The starting design is a 125-residue nanobody that sits against the strands and a short helical turn of a DUF2147 domain-containing protein from Bacteroidota. All structures and binding effects here are predictions; none come from measurements.

Target: MYKVLFSFLLMLVSMAGFSQNTKDPIIGKWTDDAQDRTIEFVAQGDHFNAVILKAKDGSLVGKTQISGLQKNGSDAYKNGTIYVIKQGKTASCTAKINGNNQLVITGKMGFFSKSQTWTRTK

Starting nanobody: EVQLVESGGGLVQPGGSLRLSCAASGVTSDILGMGWFRQAPGKGREFVATHGYEGGGWRTNYADSVKGRFTISRDNAGNSVYLQMNSLRAEDTAVYYCLFVLDDPSEFAGVRNYWGQGTQVTVSS

Predicted starting complex, target first:
């Protein structure tokens, strides 16, 4: 009797203690072929930041492109900040993943907005 | 280079109408927004009307002080913006500036703002 209860408890504790902590779908590398730019999203606490890995202007490599994105449902993100680095400006942004491999980032800049589509890469 | 040519300002009596025009030349990238701003003597520049690409479509916004009296519009090519001003009041006296916001593809989320030289609107008896 105790062996069966112990086995069930171990299984339940394993299931309850096992984290389904897979990477968020936004984590990883994304490319915008039109601008020859690659960014990498990483977690920082419960927020996501993107660092520039490749750009036509190599002086941008290593700088933060986007910060502070928060999960907003299964495939959507909110409250991010885009850094327009060479212009010294920022814009708020949202993001949405379509399928597994397309990321749409939308920046709001005053009375207008601009969307850009990124493709997942390795 | 982008150049803006404003026209249509002048002297008008209260209750009158004016139509401002702003034509952009040298546009080589997408226009993301257009608008009219004004500056009265001794005051800051204030928003009057904007027409901007947002949320998958174009949106128009007016300052509360001009709603129902002013109408922003553009031609189909998007290289000219207009402001129809009806029922003009003394408080509308200002220098009016057009704004074009163009895409700057040299940087992610880059834009460039282009301002007209200003045109005087005077509403007086």
């Amino acid at each position: 009797m105790y062996k069966v209860l112990f086995s069930f408890l171990l299984m339940l504790v394993s299931m309850a203690g096992f984290s389904q902590n897979t990477k968020d779908p936004i984590i990883g590398k994304w490319t915008d072929d039109a601008q020859d730019r690659t960014i990498e999203f990483v977690a920082q606490g419960d927020h996501f930041n993107a660092v520039i890995l490749k750009a036509k202007d190599g002086s941008l490599v290593g700088k933060t492109q986007i910060s502070g994105l928060q999960k907003n449902g299964s495939d959507a993100y909110k409250n991010g900040t885009i850094y327009v680095i060479k212009q010294g400006k920022t814009a708020s942004c949202t993001a949405k993943i379509n399928g597994n491999n397309q990321l749409v980032i939308t920046g709001k800049m005053g009375f207008f907005s601009k969307s850009q589509t990124w493709t997942r890469t390795k | 280079e982008v150049q803006l040519v404003e026209s249509g300002g002048g002297l008008v009596q209260p209750g009158g109408s004016l139509r401002l025009s702003c034509a952009a030349s040298g546009v080589t990238s997408d226009i993301l927004g257009m608008g009219w701003f004004r500056q009265a003597p001794g005051k800051g520049r204030e928003f009057v009307a904007t027409h901007g690409y947002e949320g998958g479509g174009w949106r128009t916004n007016y300052a509360d002080s001009v709603k129902g009296r002013f109408t922003i519009s553009r031609d189909n090519a998007g290289n000219s913006v207009y402001l129809q001003m009806n029922s003009l009041r003394a408080e509308d006296t200002a220098v009016y500036y057009c704004l074009f916001v163009l895409d700057d593809p040299s940087e992610f989320a880059g834009v460039r703002n282009y301002w007209g030289q200003g045109t005087q609107v005077t509403v007086s008896s």

Residues are numbered sequentially along each chain, not by an antibody scheme. The binder's CDR1 and CDR2 help enclose target F111 and F112, while Y53 and G55 hydrogen-bond through their backbones to target S113. In CDR3, D103 forms a salt bridge with target K114, E107 hydrogen-bonds to the backbone of the helical turn at I85–Q87, and F108 lies across neighboring strands. Every mutation is in the binder, and each variant is compared with the parent, the best design so far.

Problem: Binder G33 in CDR1 only grazes target F111, while F108 rests against target Q65, I66, I82, Q116 and W118. Is G33Q/F108Y an upgrade?

Solution: Yes, a predicted upgrade, and it becomes the parent. Q33 reaches target F111 and F112, and Y108 keeps most of the old ring's contacts while hydrogen-bonding to target W118. Framework residues F47 and N61 also meet target F111, as binder L99 lets go. Either mutation could be responsible.

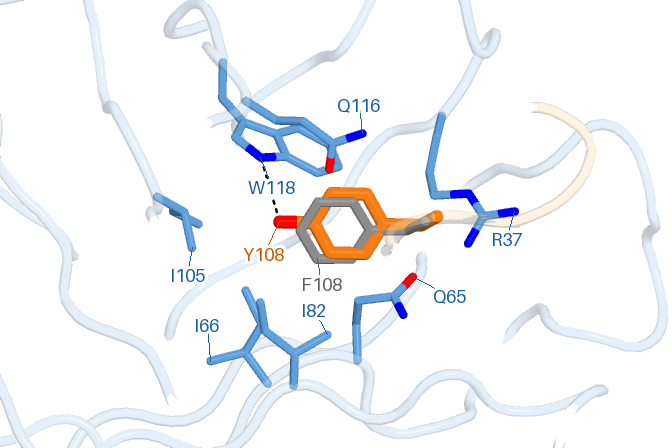
F108Y near target Q65, I82, Q116 and W118, with the old side chain gray, the new one orange and target residues blue. Here and below, any dashes link polar atoms that lie close in one sampled model; only those that persist from model to model count as bonds in the text.

Problem: Binder G55 bonds to target S113 through its backbone, and Y108 covers target Q65, I82, Q116 and W118. Is G55M/Y108G a gain, a loss or neutral for binding?

Solution: A large predicted loss. M55 keeps its backbone bond, but G108 trades the ring's packing for backbone hydrogen bonds to target Q35, K114 and Q116. Stripping that side chain is the likelier cause, though the mutations are not separated.

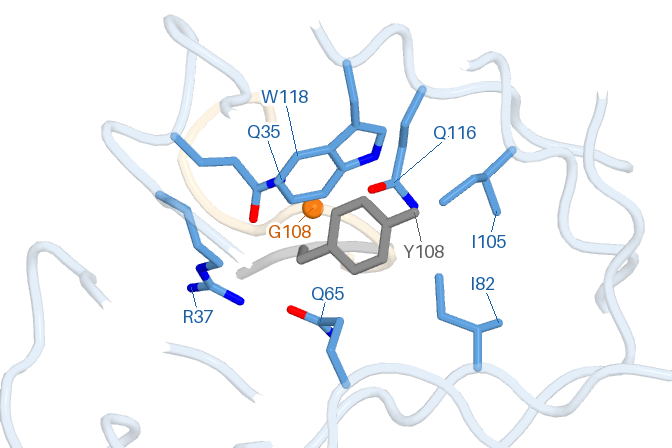
Y108G with target Q35, Q65, I82, Q116 and W118.

Problem: Binder E54 in CDR2 forms a salt bridge with target K108, and A109 in CDR3 skims target I82, V84, M109 and Q116. What does E54I/A109Q do to the interaction?

Solution: It tightens the modelled interaction, and both mutations carry forward. I54 gives up the salt bridge to lie against target K108, F111 and F112. Q109 meets target I82 and hydrogen-bonds to Q116 and the K114 backbone. A nonpolar side chain plausibly suits the phenylalanines, and glutamine reaches farther than alanine, but their shares are unknown.

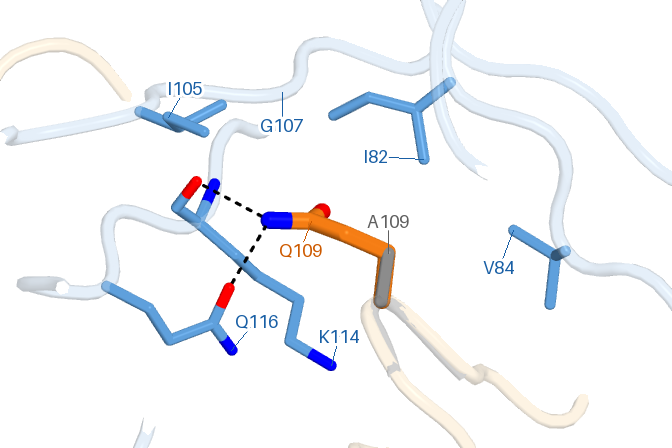
A109Q with target I82, V84, K114 and Q116.

Problem: Binder Y108 lies over target Q65, I82, Q116 and W118, hydrogen-bonding to the tryptophan. Is Y108I an upgrade?

Solution: No, more of a sidegrade in the prediction, so the parent stays. I108 retains target Q65 and W118 and picks up D32, Q35 and R37. A bulky nonpolar side chain can apparently stand in for the ring.

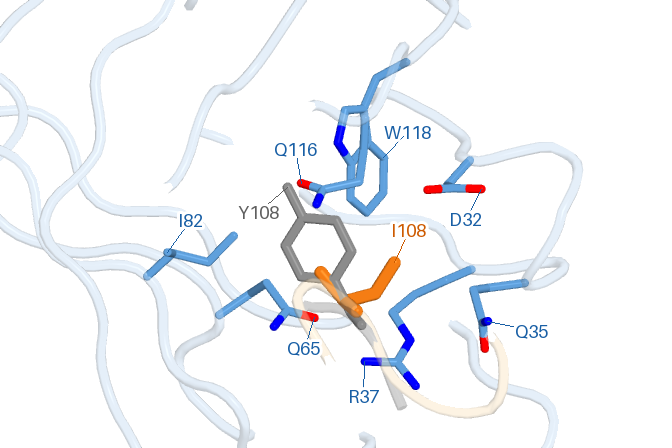
Y108I with target D32, Q35, R37, Q65 and W118.

Problem: Binder L32 in CDR1 touches target F112 and K114, and the Y108 side chain hydrogen-bonds to target W118. Would you label L32Y/Y108F a gain, a loss or neutral?

Solution: Neutral, as computed. Y32 adds contact with target S113, while F108 covers the same residues as tyrosine without the hydrogen bond. The hydroxyl looks dispensable, unless L32Y is compensating.

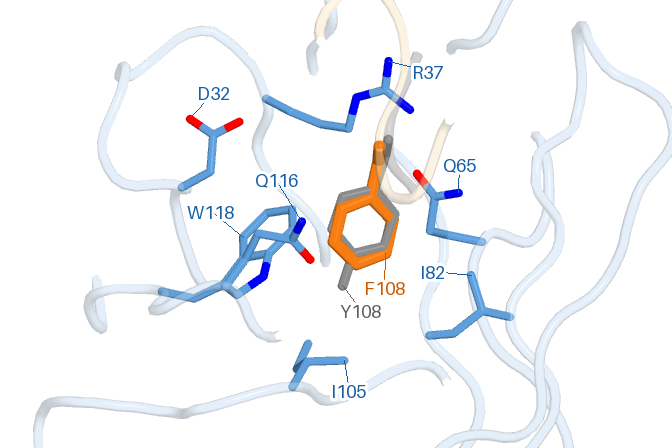
Y108F with target Q65, I82, Q116 and W118.

Problem: Binder Y108 spreads its ring between target Q65, I82, Q116 and W118. What does Y108N do to the interaction?

Solution: It loosens the predicted interaction greatly. N108 finds no lasting partner and the binder shifts, breaking the Y53 backbone bond to target S113 and pulling I54 off target K108 and F112. Asparagine is probably too small and polar here, and the damage reaches CDR2.

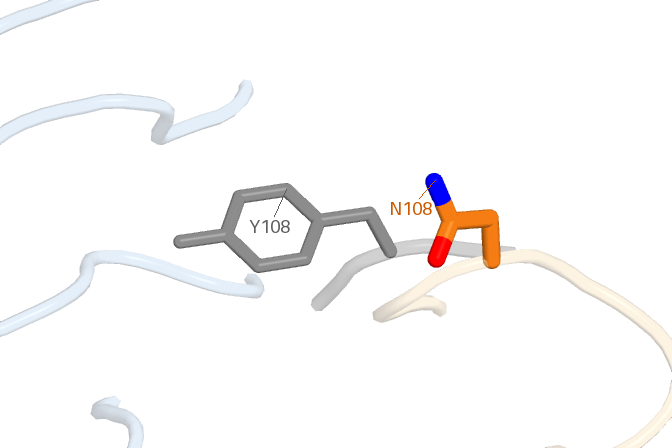
Y108N, with the parent laid onto the variant's pose and no target residue near enough to draw.

Problem: Binder I54 contacts target K108, F111 and F112. Binder V111 in CDR3 touches target M109 and F112, and its backbone bonds to target Q87. Is I54W/V111Y an upgrade?

Solution: No, a predicted sidegrade. W54 adds target S113, and Y111 gains packing and a backbone hydrogen bond with target K89. Both sites seem to have room for rings, but the extra contacts bring no net benefit.

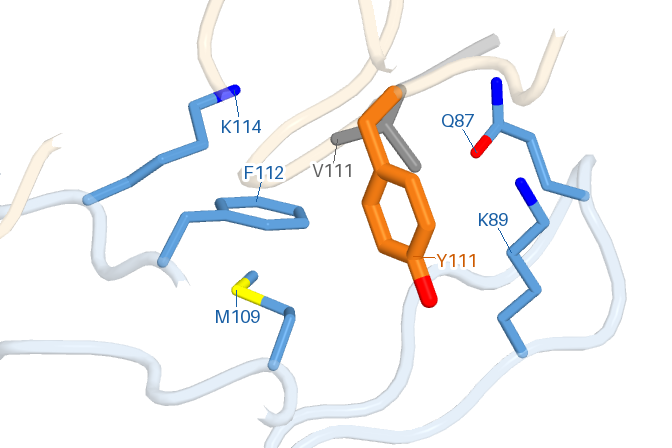
V111Y with target Q87, K89, M109 and F112.

Problem: Binder G52 in CDR2 brushes target F111, and Y108 sits against target Q65, I82, Q116 and W118. Is G52P/Y108F a gain, a loss or neutral?

Solution: A large computed loss. F108 keeps its packing, but binder Y53 loses its backbone bond to target S113, and I54 leaves target K108. Since Y108F was tolerated alongside L32Y, suspicion falls on proline, whose rigid backbone may distort CDR2.

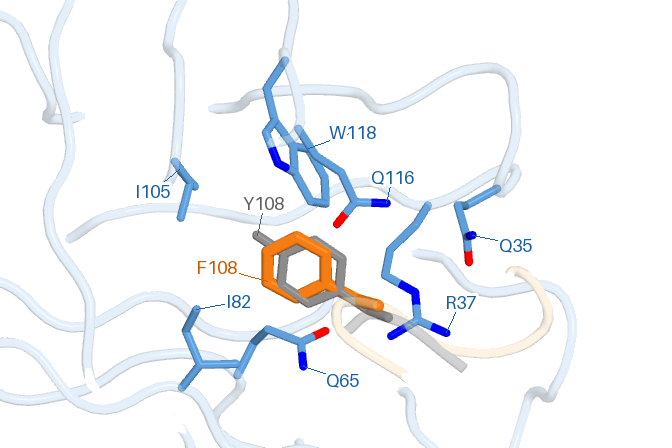
Y108F with target Q65, I82, I105, Q116 and W118.

Problem: Binder E107 leans on target V84 and K86 and hydrogen-bonds to the backbone of I85 and K86. Binder R112 in CDR3 just reaches target Q87. What does E107D/R112K do to the interaction?

Solution: It loosens the modelled interaction. D107 keeps the same partners, K112 has no consistent contact, and binder Q109 loses its bond to target Q116. The shorter acid might tug CDR3 out of position, but the contacts do not settle the cause.

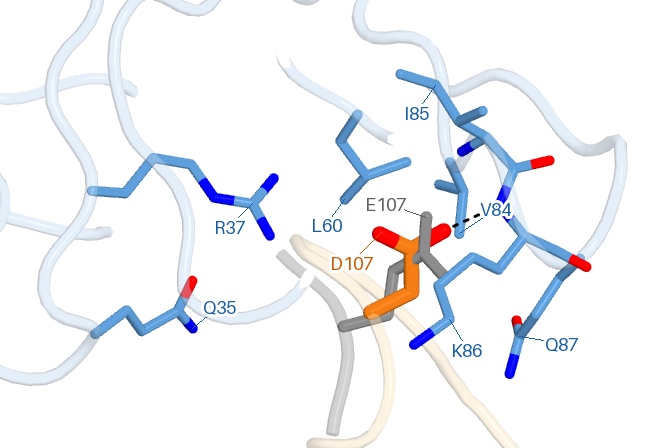
E107D with target V84, I85, K86 and Q87.

Problem: Binder V111 nestles against target M109 and F112, with a backbone bond to target Q87. Is V111N an upgrade?

Solution: Yes, a predicted upgrade, and the new parent. N111 keeps those contacts and hydrogen-bonds to target K89 through both backbone and side chain. Tyrosine also made the backbone bond, without a net gain in its double mutant, so the amide's bond is a plausible difference.

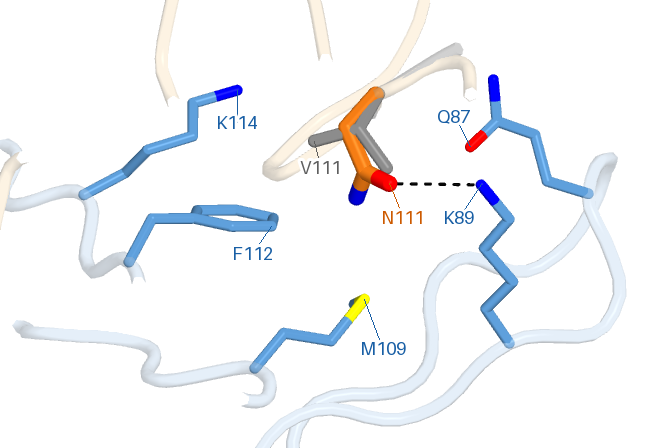
V111N with target Q87, K89, M109 and F112.

Problem: Binder Y53 pairs backbone to backbone with target S113, and Y108 covers target Q65, I82, Q116 and W118. How would you label Y53P/Y108A: gain, loss or neutral?

Solution: A large predicted loss, with no reliable placement for the binder. Proline lacks the backbone NH that strand pairing can use, and alanine offers little packing surface. Either could be enough.

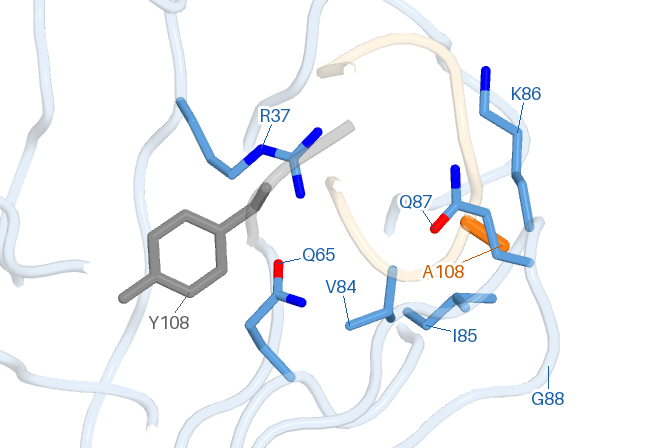
Y108A laid onto the earlier design's pose, with target R37, Q65 and V84–G88.

Problem: Binder G52 lightly touches target F111, and G110 in CDR3 bonds through its backbone to target K114. What does G52N/G110F do to the interaction?

Solution: It weakens the computed interaction sharply, leaving the binding arrangement uncertain. Glycine fits tight spaces and adopts backbone angles that other residues resist, so one or both positions may depend on it.

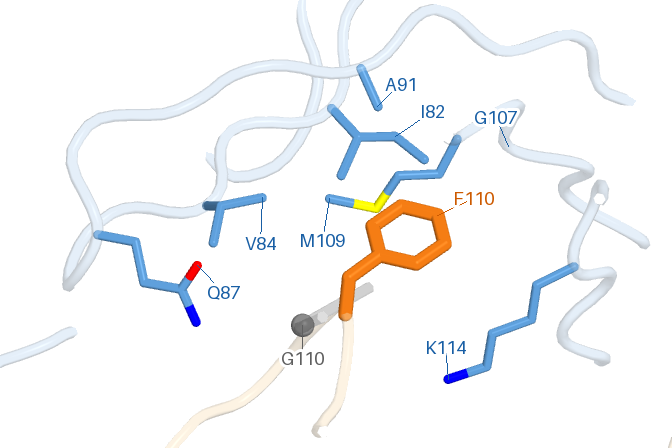
G110F with target I82, V84, Q87, M109 and K114.

Problem: Binder R112 makes only glancing contact with target Q87 and K89. Is R112S an upgrade?

Solution: No, the prediction makes it a sidegrade. S112 skims the same residues, suggesting that arginine's length and charge contribute little.

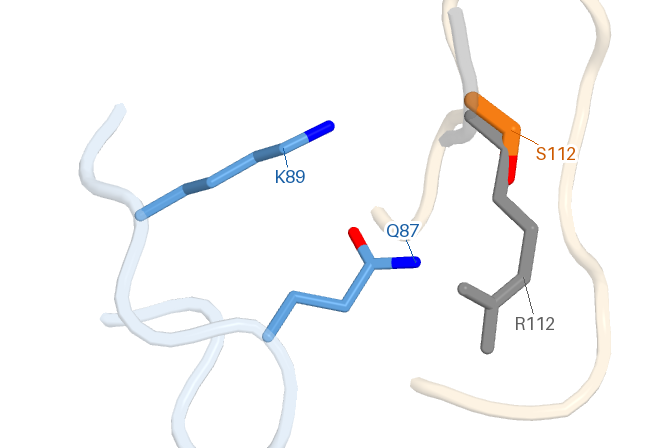
R112S with target Q87 and K89.

Problem: Binder Q109 touches target I82 and bonds to the K114 backbone. Binder N111 bonds to target Q87 and K89 and contacts M109 and F112. Is Q109M/N111V a gain, a loss or neutral?

Solution: A predicted loss. The new methionine touches target I82, I105, M109, K114 and S115 but drops the hydrogen bond, and V111 gives up target K89 and M109. Reversing the favorable V111N probably explains at least part of this, so methionine's own effect is unclear.

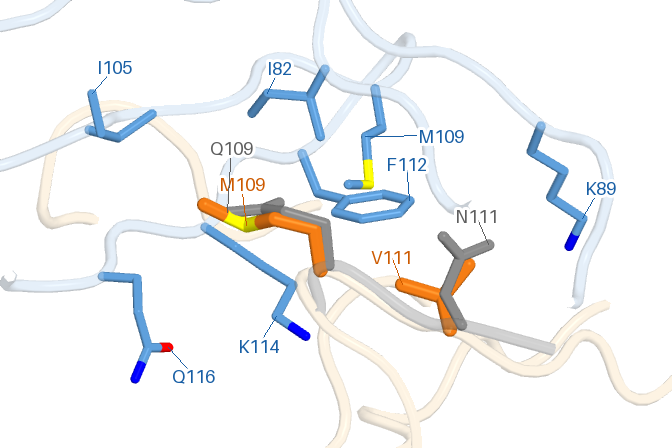
Q109M/N111V with target I82, K89, I105, M109, F112 and K114.

Problem: Binder R112 lies at the fringe of target Q87 and K89. What does R112Y do to the interaction?

Solution: Nothing notable; the modelled interaction holds. Y112 stays just as peripheral. With serine and tyrosine both tolerated, E107D becomes the likelier source of the earlier E107D/R112K loss.

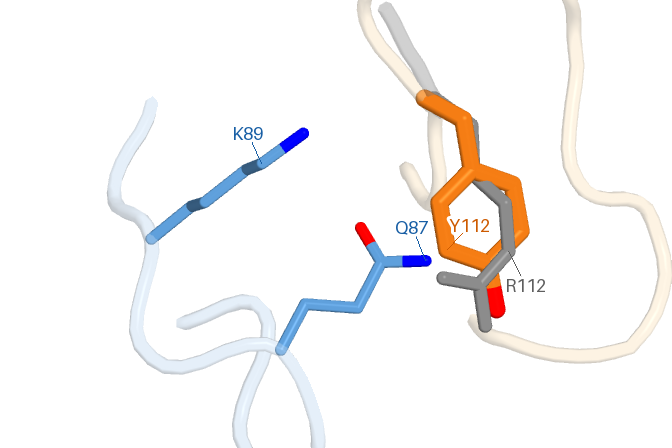
R112Y with target Q87 and K89.

Problem: Binder G52 sits at the edge of target F111, and the G110 backbone bonds to target K114. Is G52D/G110P an upgrade?

Solution: No, a severe predicted downgrade, and no dependable pose emerges. Proline constrains the CDR3 backbone, while aspartate puts a charge near an aromatic ring. Every variant replacing G52 fares badly, though each carries another mutation.

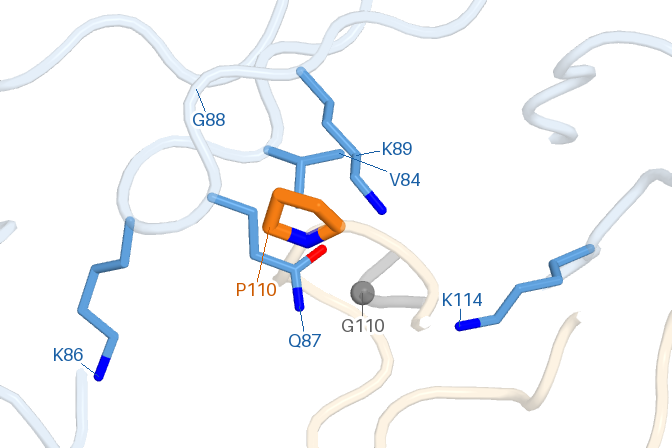
G110P laid onto the earlier design's pose, with target V84, Q87, K89 and K114.

Problem: Binder D104 in CDR3 hydrogen-bonds to target Q87. Does D104T count as a gain, a loss or neutral?

Solution: A large computed loss, with the binder's position left unresolved. Aspartate may help shape CDR3 as well as bond to the target, and branched, uncharged threonine may be unable to substitute. The one listed partner hardly explains an effect this large.

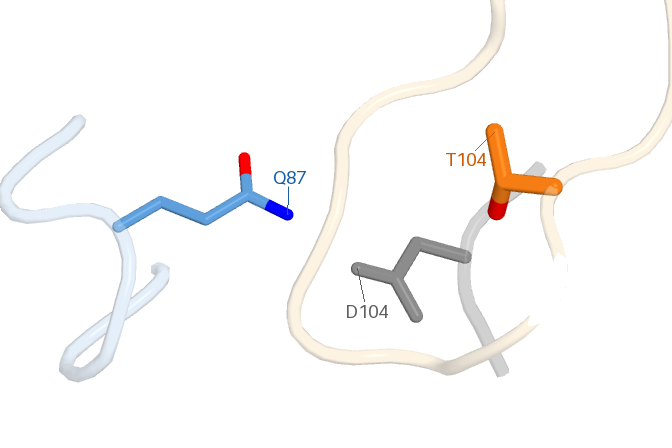
D104T with target Q87.

The best design carries G33Q/E54I/F108Y/A109Q/V111N. It has a confidently modelled interface and is predicted to bind far better than the start.

Final nanobody: EVQLVESGGGLVQPGGSLRLSCAASGVTSDILQMGWFRQAPGKGREFVATHGYIGGGWRTNYADSVKGRFTISRDNAGNSVYLQMNSLRAEDTAVYYCLFVLDDPSEYQGNRNYWGQGTQVTVSS

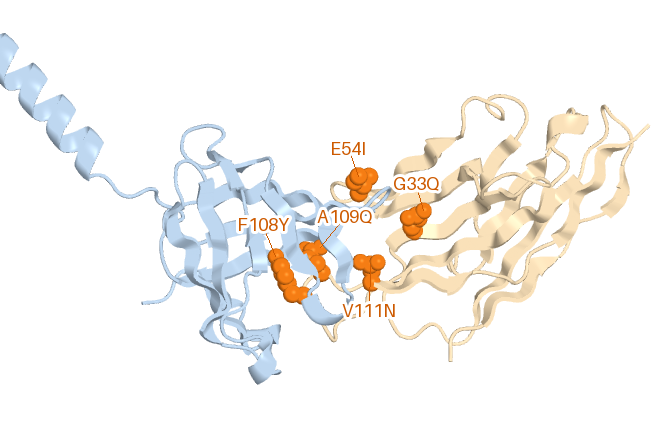
The final complex, with the target pale blue, the binder pale orange and side chains that differ from the start as orange spheres.

For this target, the predictions favor a bulky, largely nonpolar side chain at binder position 108, against target Q65 and W118. Tyrosine and isoleucine serve, as does phenylalanine alongside L32Y. Asparagine does poorly, as do the variants containing glycine or alanine there.

They also favor enclosing target F111 and F112, here with binder L32, Q33, F47, I54 and V101, and making well-placed hydrogen bonds from CDR3. Binder D104 meets target Q87, E107 holds the helical turn, and N111 reaches target K89. Binder Q109 bonds to the backbone of target K114, although its benefit, like those of Q33 and I54, is never isolated. Binder position 112 is permissive.

Finally, the predictions favor preserving the backbone bonds from binder Y53 to target S113 and from binder G110 to target K114. The cautious course is to keep the glycines at 52 and 110, retain aspartate at 104 and glutamate at 107, and avoid proline at 52, 53 and 110.